User: How can a binder cover a helical surface where oily side chains lie among lysines, arginines and glutamates, burying the first kind without stranding the charges? The target is a bacterial antitoxin Xre/MbcA/ParS-like toxin-binding domain-containing protein, and its partner is a 78-residue minibinder.

Target: MELNPITKTEFGAEKTREILAQTFFNLTQKWQLKREEEAQLLGWNYKEKRTKLESMRKGATVLDNDRDKLERIIDLINIHKSLRILFPNNLSAVYEWVKVKRERFGGYSALDVMLEDGKEGIHAIRCYLDHERTR

Starting binder: SEEMEKELKEIAKKYLKGEITLKEFEEQSIEAIRRHIKEEMPDISEEELELLIQAYMIIAYDMVPAGWFEVSDEELLQ

Here is the predicted structure of the unmutated complex.
Amino acid sequence: MELNPITKTEFGAEKTREILAQTFFNLTQKWQLKREEEAQLLGWNYKEKRTKLESMRKGATVLDNDRDKLERIIDLINIHKSLRILFPNNLSAVYEWVKVKRERFGGYSALDVMLEDGKEGIHAIRCYLDHERTR
Amino acid sequence: SEEMEKELKEIAKKYLKGEITLKEFEEQSIEAIRRHIKEEMPDISEEELELLIQAYMIIAYDMVPAGWFEVSDEELLQ
């Protein structure tokens, strides 16, 4: 998974998309993200997608079968995996790491990069952490 | 599933009591998740199975309390 991009539509099954939506909101809640930031991570304008975001959050609708959304969430899941590996004895670091302002990101946090640079920013942080956990 | 969630909560309880290490918590949680997914989806591909295992690990990690955040661990990654 961590080394394999999405190449098939089987990740688009409704059950899988239901679970991905659940894990996305679990993760953003632990990151203490605002609703606007959750929408932004999904590539959504919050004002336009507010009702859909809340419906997904409550489990009333599933994640769209959309390669862009699937790849974003898969990268976020892999970020969590890498942080567990990097911080095997520090549970809080798994969730707080993305918020820390860092010189290597030009004074921005990984979360700032993910929010501002969209899908490519999320993927860049995932790749950075993939490299760090395998050194 | 409710059965998988119950098992994950029991594993988390063992960790919180000091009966297993954090690494054992992770290992046992992964094995439990794998078993339950394969029971529900016996024809699941290895790629989707691994994705779902890692997705459910986010839920498992939510069952254990986090301590105070310490910035020094983050600085080691700079």

Expert: The starting binder lays its third helix across that surface, with further contacts from neighboring helices and loops. Every structure and binding effect here is computed, not measured. Each design mutates the incumbent, the best binder so far, and is compared with it.

User: Begin with L51M+Y56P+I58Y. In the third helix, Leu51 touches target Phe11, Leu20 and Ile74; Tyr56 meets target Ile19; Ile58 sits against target Thr23, Leu27, Ile77 and His80.

Expert: Computed binding goes down sharply, and no reliable pose emerges. Proline may break the helix and tyrosine may crowd position 58, but their effects cannot be separated.

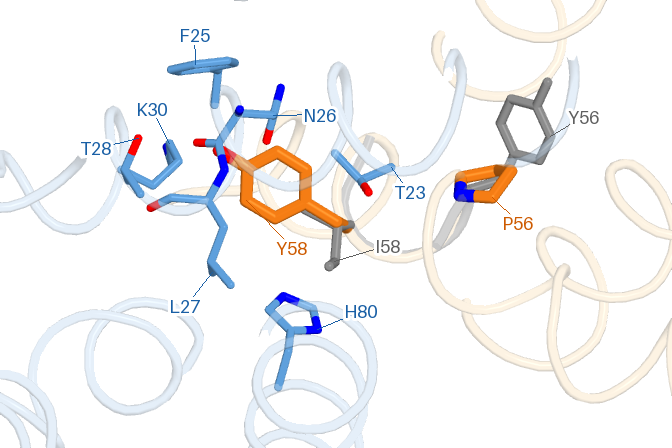
I58Y and Y56P overlaid on the incumbent's pose near target Thr23, Leu27 and His80, with old side chains gray, new ones orange and target residues blue. These views use one predicted model apiece and draw its polar contacts as dashes; only those that persist from model to model count as bonds in the text.

User: What about S45Y+L77V? Loop residue Ser45 hydrogen-bonds to target Glu10, and Leu77, in the fourth helix, has a backbone hydrogen bond with target Arg104.

Expert: Computed binding goes down. Tyr45 finds no steady partner, Val77 only grazes the target, and binder Gln54 loses its hydrogen bond to target Arg84. These losses do not pin down the cause.

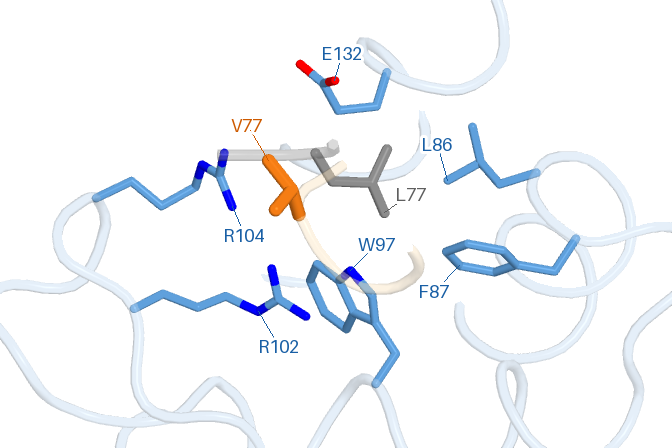
L77V near target Arg102 and Arg104.

User: And M57E+A66S? Met57 rests on target Arg84, while loop residue Ala66 brushes target Leu91 and Ser92.

Expert: Computed binding holds level, so the incumbent stays. Glu57 loses steady contact, but Ser66 makes a backbone hydrogen bond with target Ser92 and touches Tyr95, possibly compensating.

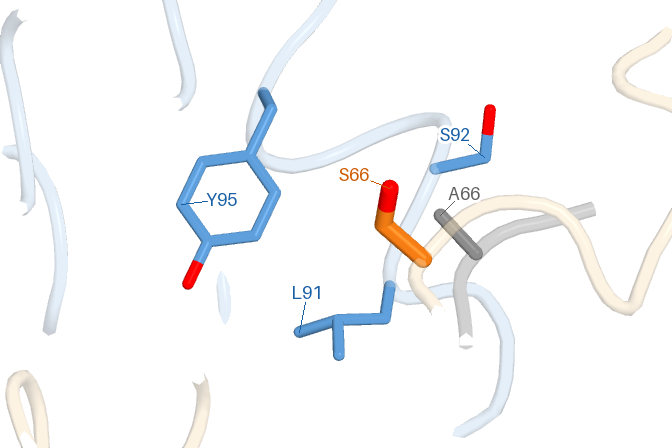
A66S beside target Leu91, Ser92 and Tyr95.

User: Consider D62S+F69Q+L77N. Asp62 hydrogen-bonds to target Asn26 and pairs with Lys30, loop residue Phe69 lies on target Glu96, and Leu77 bonds to target Arg104.

Expert: This sends computed binding down. Ser62 and Asn77 keep the hydrogen bonds, but the salt bridge disappears and Gln69 leaves target Glu96. Whether those losses explain the drop is unclear.

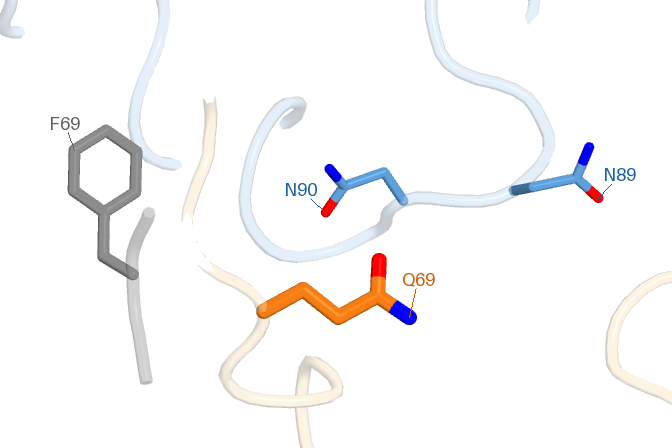
F69Q near target Asn89 and Asn90, with the old binder overlaid on the new pose.

User: How does D62T+V64T fare? It replaces the same aspartate and a loop valine touching target Leu91.

Expert: Computed binding goes far down, without a dependable pose. Threonine's branch may fit poorly at 62, or its hydroxyl may spoil an oily contact at 64.

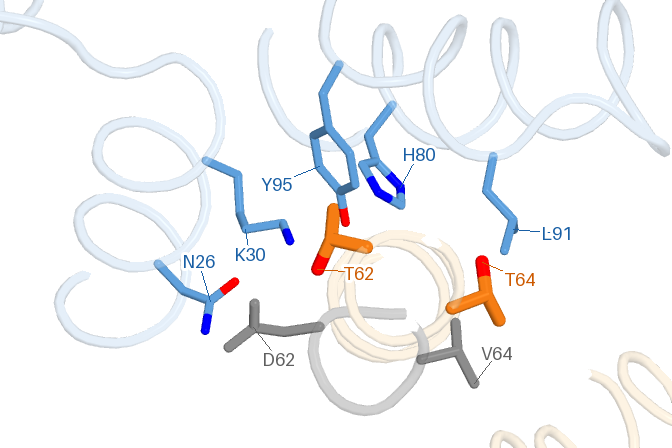
D62T and V64T overlaid on the incumbent's pose near target Asn26, Lys30 and Leu91.

User: What of E48D+I58L? Glu48 touches target Phe11 and hydrogen-bonds to Thr16, close to the like-charged Glu10. Ile58 occupies the patch around target Leu27.

Expert: Down goes computed binding, steeply, and the binder shifts. Asp48 keeps the hydrogen bond, but Leu58 misses target Leu27, and binder Leu22 and Glu26 lose their packing and salt bridge, respectively. Leucine's different branching may alter how the helix sits.

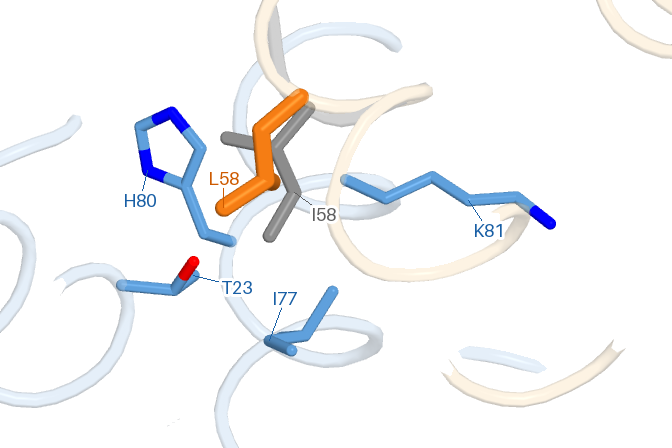
I58L near target Thr23, Ile77 and His80, with the old binder overlaid on the new pose.

User: Take L22S+P65I+G67M. Leu22, in the second helix, contacts target Asn89 and Leu91. The loop's Pro65 and Gly67 skim target Leu91 and Ser92, respectively.

Expert: Computed binding goes down heavily, and placement becomes uncertain. Lost hydrophobic packing is plausible, as is a loop reshaped without its proline and glycine.

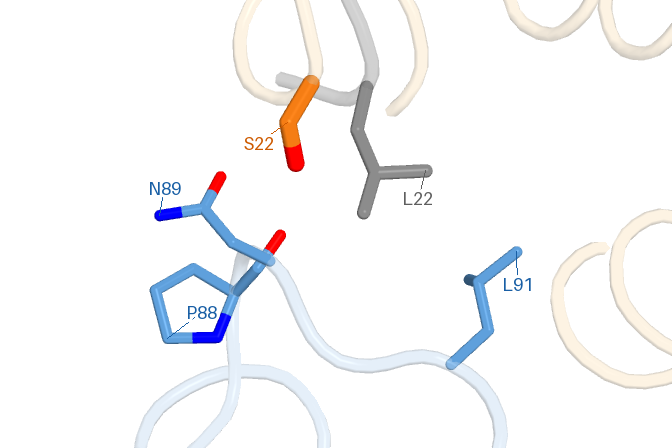
L22S overlaid on the incumbent's pose near target Asn89 and Leu91.

User: And V64I+F69E, where the old residues touch target Leu91 and Glu96, respectively?

Expert: Computed binding hardly moves, and the incumbent stands. Ile64 grazes target Leu91 and Glu69 grazes target Asn90, suggesting that the ring at 69 is dispensable.

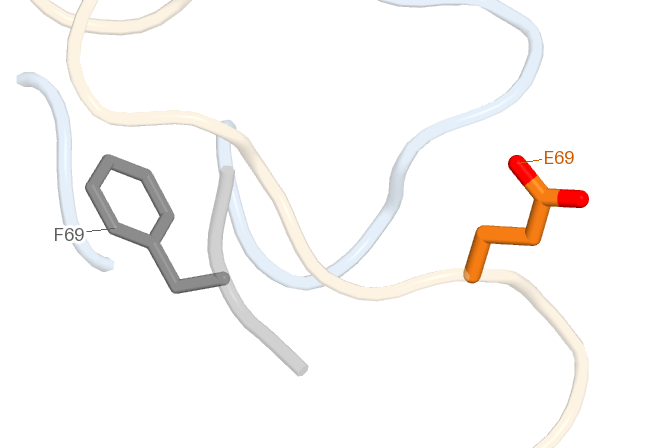
F69E, with the old binder overlaid on the new pose and no target residue close enough to draw.

User: What happens with L22M+L51F? Leu22 meets target Asn89 and Leu91, while Leu51 nestles among target Phe11, Leu20 and Ile74.

Expert: It takes computed binding far down, leaving no trustworthy pose. Both replacements are hydrophobic, so shape may be the problem.

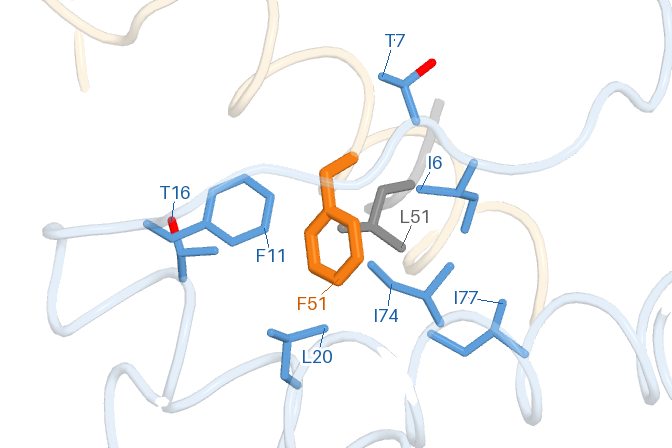
L51F among target Phe11, Leu20 and Ile74.

User: How about Y56W+D73E+E74R? Tyr56 leans on target Ile19, while Asp73 and Glu74, in the fourth helix, have no lasting target contact.

Expert: Computed binding goes a long way down, and the binder cannot be placed reliably. Tryptophan may be too large at 56, though the charge reversal at 74 could also contribute.

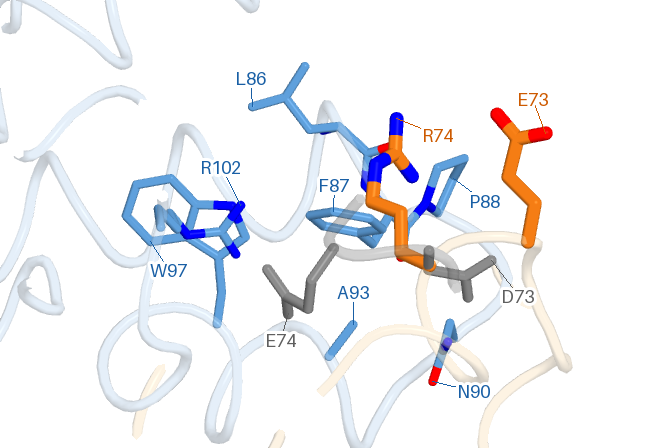
E74R and D73E overlaid on the incumbent's pose near target Phe87, Asn90, Trp97 and Arg102.

User: Suppose the pair is E50D+L51F. Glu50 touches target Met1 and forms a salt bridge with Lys81, and Leu51 fills the patch by target Phe11.

Expert: Again computed binding goes down sharply, with the pose unresolved. Both designs containing Phe51 suffer, so that ring may be too bulky, although it never appears alone.

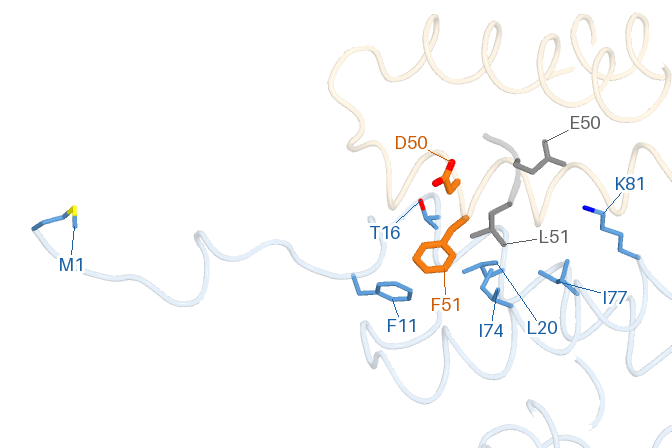
L51F and E50D near target Met1, Phe11, Ile74 and Lys81.

User: What does Y56H+I58V do? Tyr56 contacts target Ile19, and Ile58 contacts target Thr23, Leu27, Ile77 and His80.

Expert: Computed binding goes up, and this design becomes the incumbent. His56 still touches target Ile19, while Val58 keeps target Thr23, Leu27 and His80 but releases Ile77. Binder Leu51 also leaves target Leu20. Smaller side chains may let the helix settle more comfortably, with valine preserving isoleucine's branch near the backbone. Neither mutation can take sole credit.

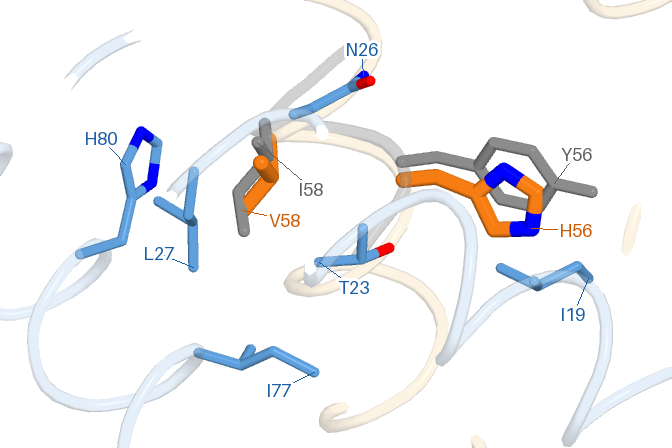
I58V and Y56H beside target Ile19, Thr23, Leu27 and His80.

User: Consider E48L+D62G+V64I. In this incumbent, Glu48 lies against target Glu10 and Phe11 and hydrogen-bonds to the backbone of Glu10. Asp62 touches only target Asn26, and Val64 meets target Leu91.

Expert: This brings computed binding up, and all three mutations join the incumbent. Leu48 rests on target Glu10 and Phe11, Gly62 makes only glancing contact, and Ile64 keeps target Leu91 while adding a backbone hydrogen bond to Lys30. Binder Glu47 gains target Phe11, and Val58 gains target Asn26. Leucine may relieve repulsion between the glutamates while covering the aromatic ring, and glycine may let the loop approach, but their shares are unknown.

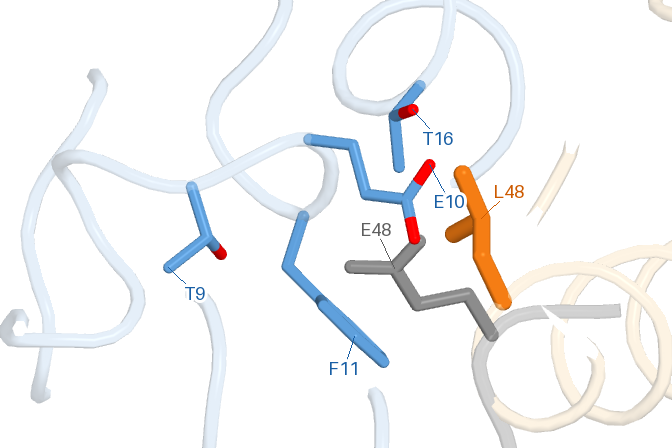
E48L beside target Glu10, Phe11 and Thr16.

User: And L16M+A66M+L77N? Leu16, in the first helix, has no steady target partner. Ala66 skims target Lys30 and Leu91, and Leu77 now only brushes target Arg102 and Arg104.

Expert: Computed binding goes down severely, with no credible pose. Methionine might disturb the binder's own packing at 16 or the loop at 66; the old contacts offer little explanation.

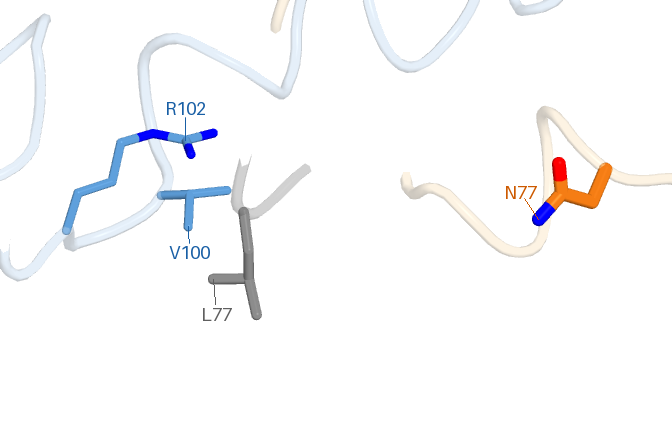
L77N overlaid on the incumbent's pose near target Val100 and Arg102.

User: What about E40D+L77N? Glu40, in the second helix, forms a salt bridge with target Lys15, and Leu77 grazes those same arginines.

Expert: Computed binding stays about even, so neither is kept. The shorter Asp40 scarcely reaches target Lys15, but Asn77 hydrogen-bonds to target Arg102, and binder Leu76 gains a backbone hydrogen bond with target Trp97. Gains may offset the loss, and Asn77 alone seems unlikely to explain the earlier drops.

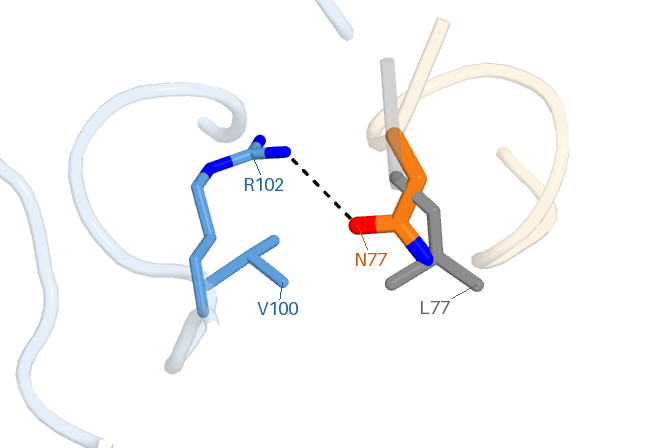
L77N beside target Val100 and Arg102.

User: Take E39A+V58I+A66M. Glu39, in the second helix, lacks a regular target contact; Val58 touches target Thr23, Asn26, Leu27 and His80; Ala66 brushes target Lys30 and Leu91.

Expert: Computed binding goes far down as the binder moves. Ile58 touches only target Ile77, Met66 grazes target Arg84, and binder Glu50 loses its salt bridge with target Lys81. The extra carbon at 58 may unseat the helix, but Met66 is also suspect, since both designs carrying it fall steeply.

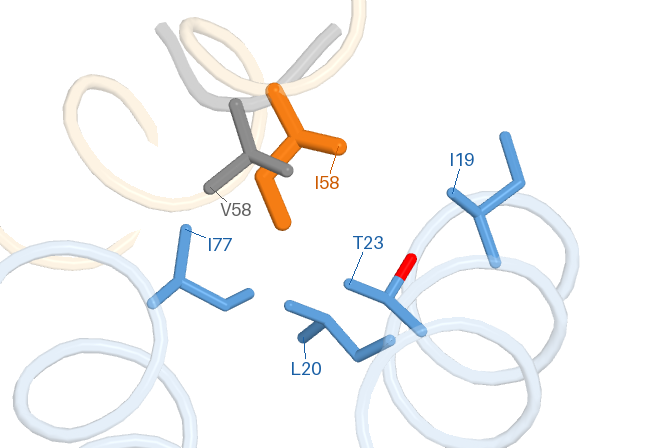
V58I near target Thr23 and Ile77, with the old binder overlaid on the new pose.

User: How does E26D+L76Q fare? Glu26 lies against target Arg84 in a salt bridge. Leu76, in the fourth helix, touches target Ala93 and Glu96 and has a backbone hydrogen bond with Arg102.

Expert: Computed binding is essentially unchanged, and the incumbent remains. Asp26 preserves the salt bridge, while Gln76 finds no steady partner. Charge may matter more than length at 26, and the contacts at 76 seem expendable.

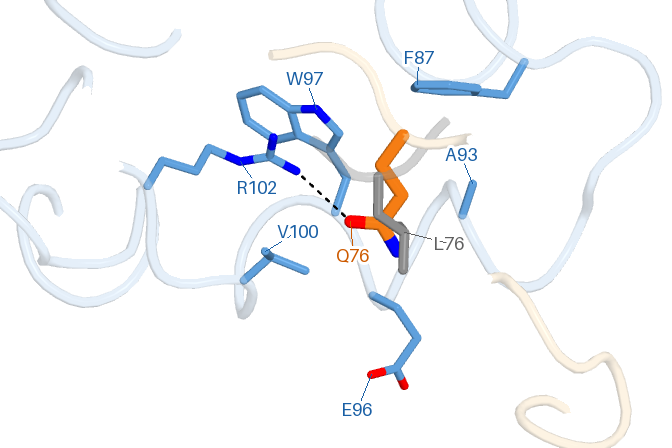
L76Q near target Ala93, Glu96 and Arg102.

User: What of L48E+Q54A+E75R? Leu48 covers target Glu10 and Phe11; Gln54 touches target Lys81 and hydrogen-bonds to Arg84; Glu75 hydrogen-bonds to target Asn90.

Expert: It drives computed binding steeply down, leaving the pose uncertain. An acid returns beside target Glu10, alanine cannot make glutamine's side-chain bond, and position 75 reverses charge. Any of these could contribute.

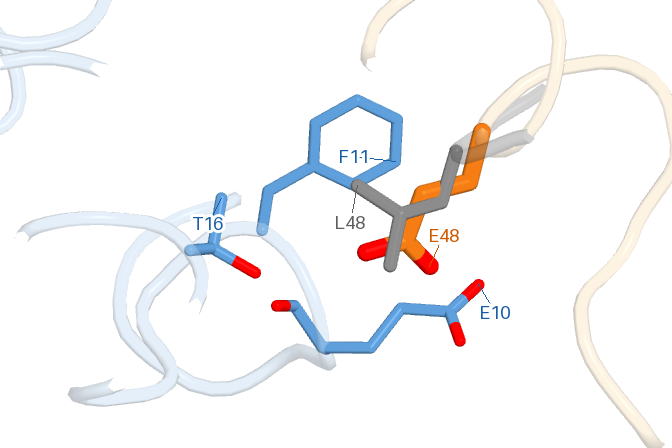
L48E overlaid on the incumbent's pose near target Glu10, Phe11 and Thr16.

User: And A66I+E75W? Ala66 lightly touches target Lys30 and Leu91, and Glu75 bonds to target Asn90.

Expert: Computed binding holds steady, so the incumbent stays. Ile66 rests on target Lys30, Ser92 and Tyr95. Trp75 spreads over target Phe87, Ala93, Glu96 and Trp97, with a backbone hydrogen bond to Arg102, and binder Tyr61 gains target Tyr95. The contacts do not explain why this added packing brings no predicted gain.

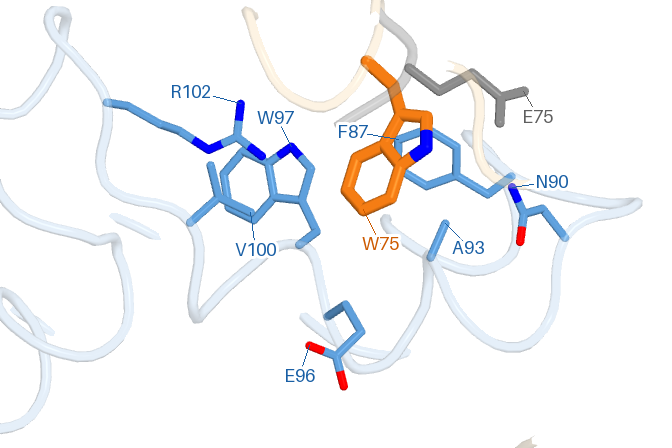
E75W among target Phe87, Ala93, Glu96, Trp97 and Arg102.

User: Which design is best overall?

Expert: It carries E48L+Y56H+I58V+D62G+V64I. Its computed binding is far above the starting binder's, and its interface is predicted with confidence.

Final binder: SEEMEKELKEIAKKYLKGEITLKEFEEQSIEAIRRHIKEEMPDISEELLELLIQAHMVIAYGMIPAGWFEVSDEELLQ

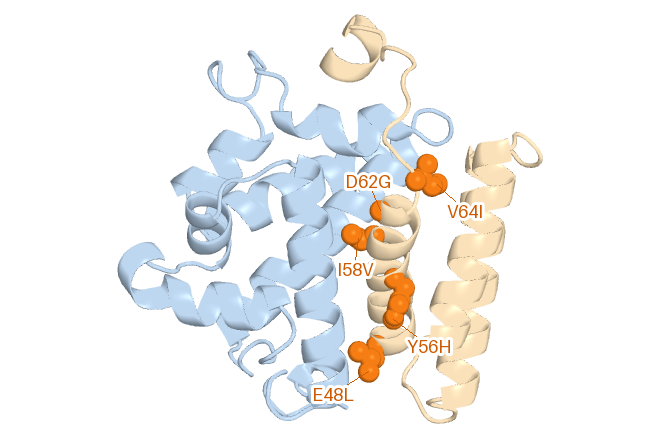
The whole final complex, with the target pale blue, the binder pale orange and side chains that differ from the start as orange spheres.

User: What does this target want from a binder?

Expert: The predictions favor a closely fitted third helix with modest side chains. Leucines at 48 and 51 cover target Phe11, histidine at 56 meets target Ile19, and valine at 58 fits among target Thr23, Leu27 and His80. Binder Leu22, Tyr61 and Ile64 gather around target Leu91, with glycine accepted at 62. Polar partners meet the charges: an acid at 26 and Gln54 for target Arg84, and Glu50 for target Lys81. Contacts from the fourth helix look more negotiable.

Because the mutations come in groups, individual preferences remain inferences. The predictions favor avoiding an acid at 48, phenylalanine at 51, proline or tryptophan at 56, anything larger than valine at 58, paired threonines at 62 and 64, methionine at 66, and serine or methionine at 22. Fit along the central helix appears to matter more than extra contact at the edges.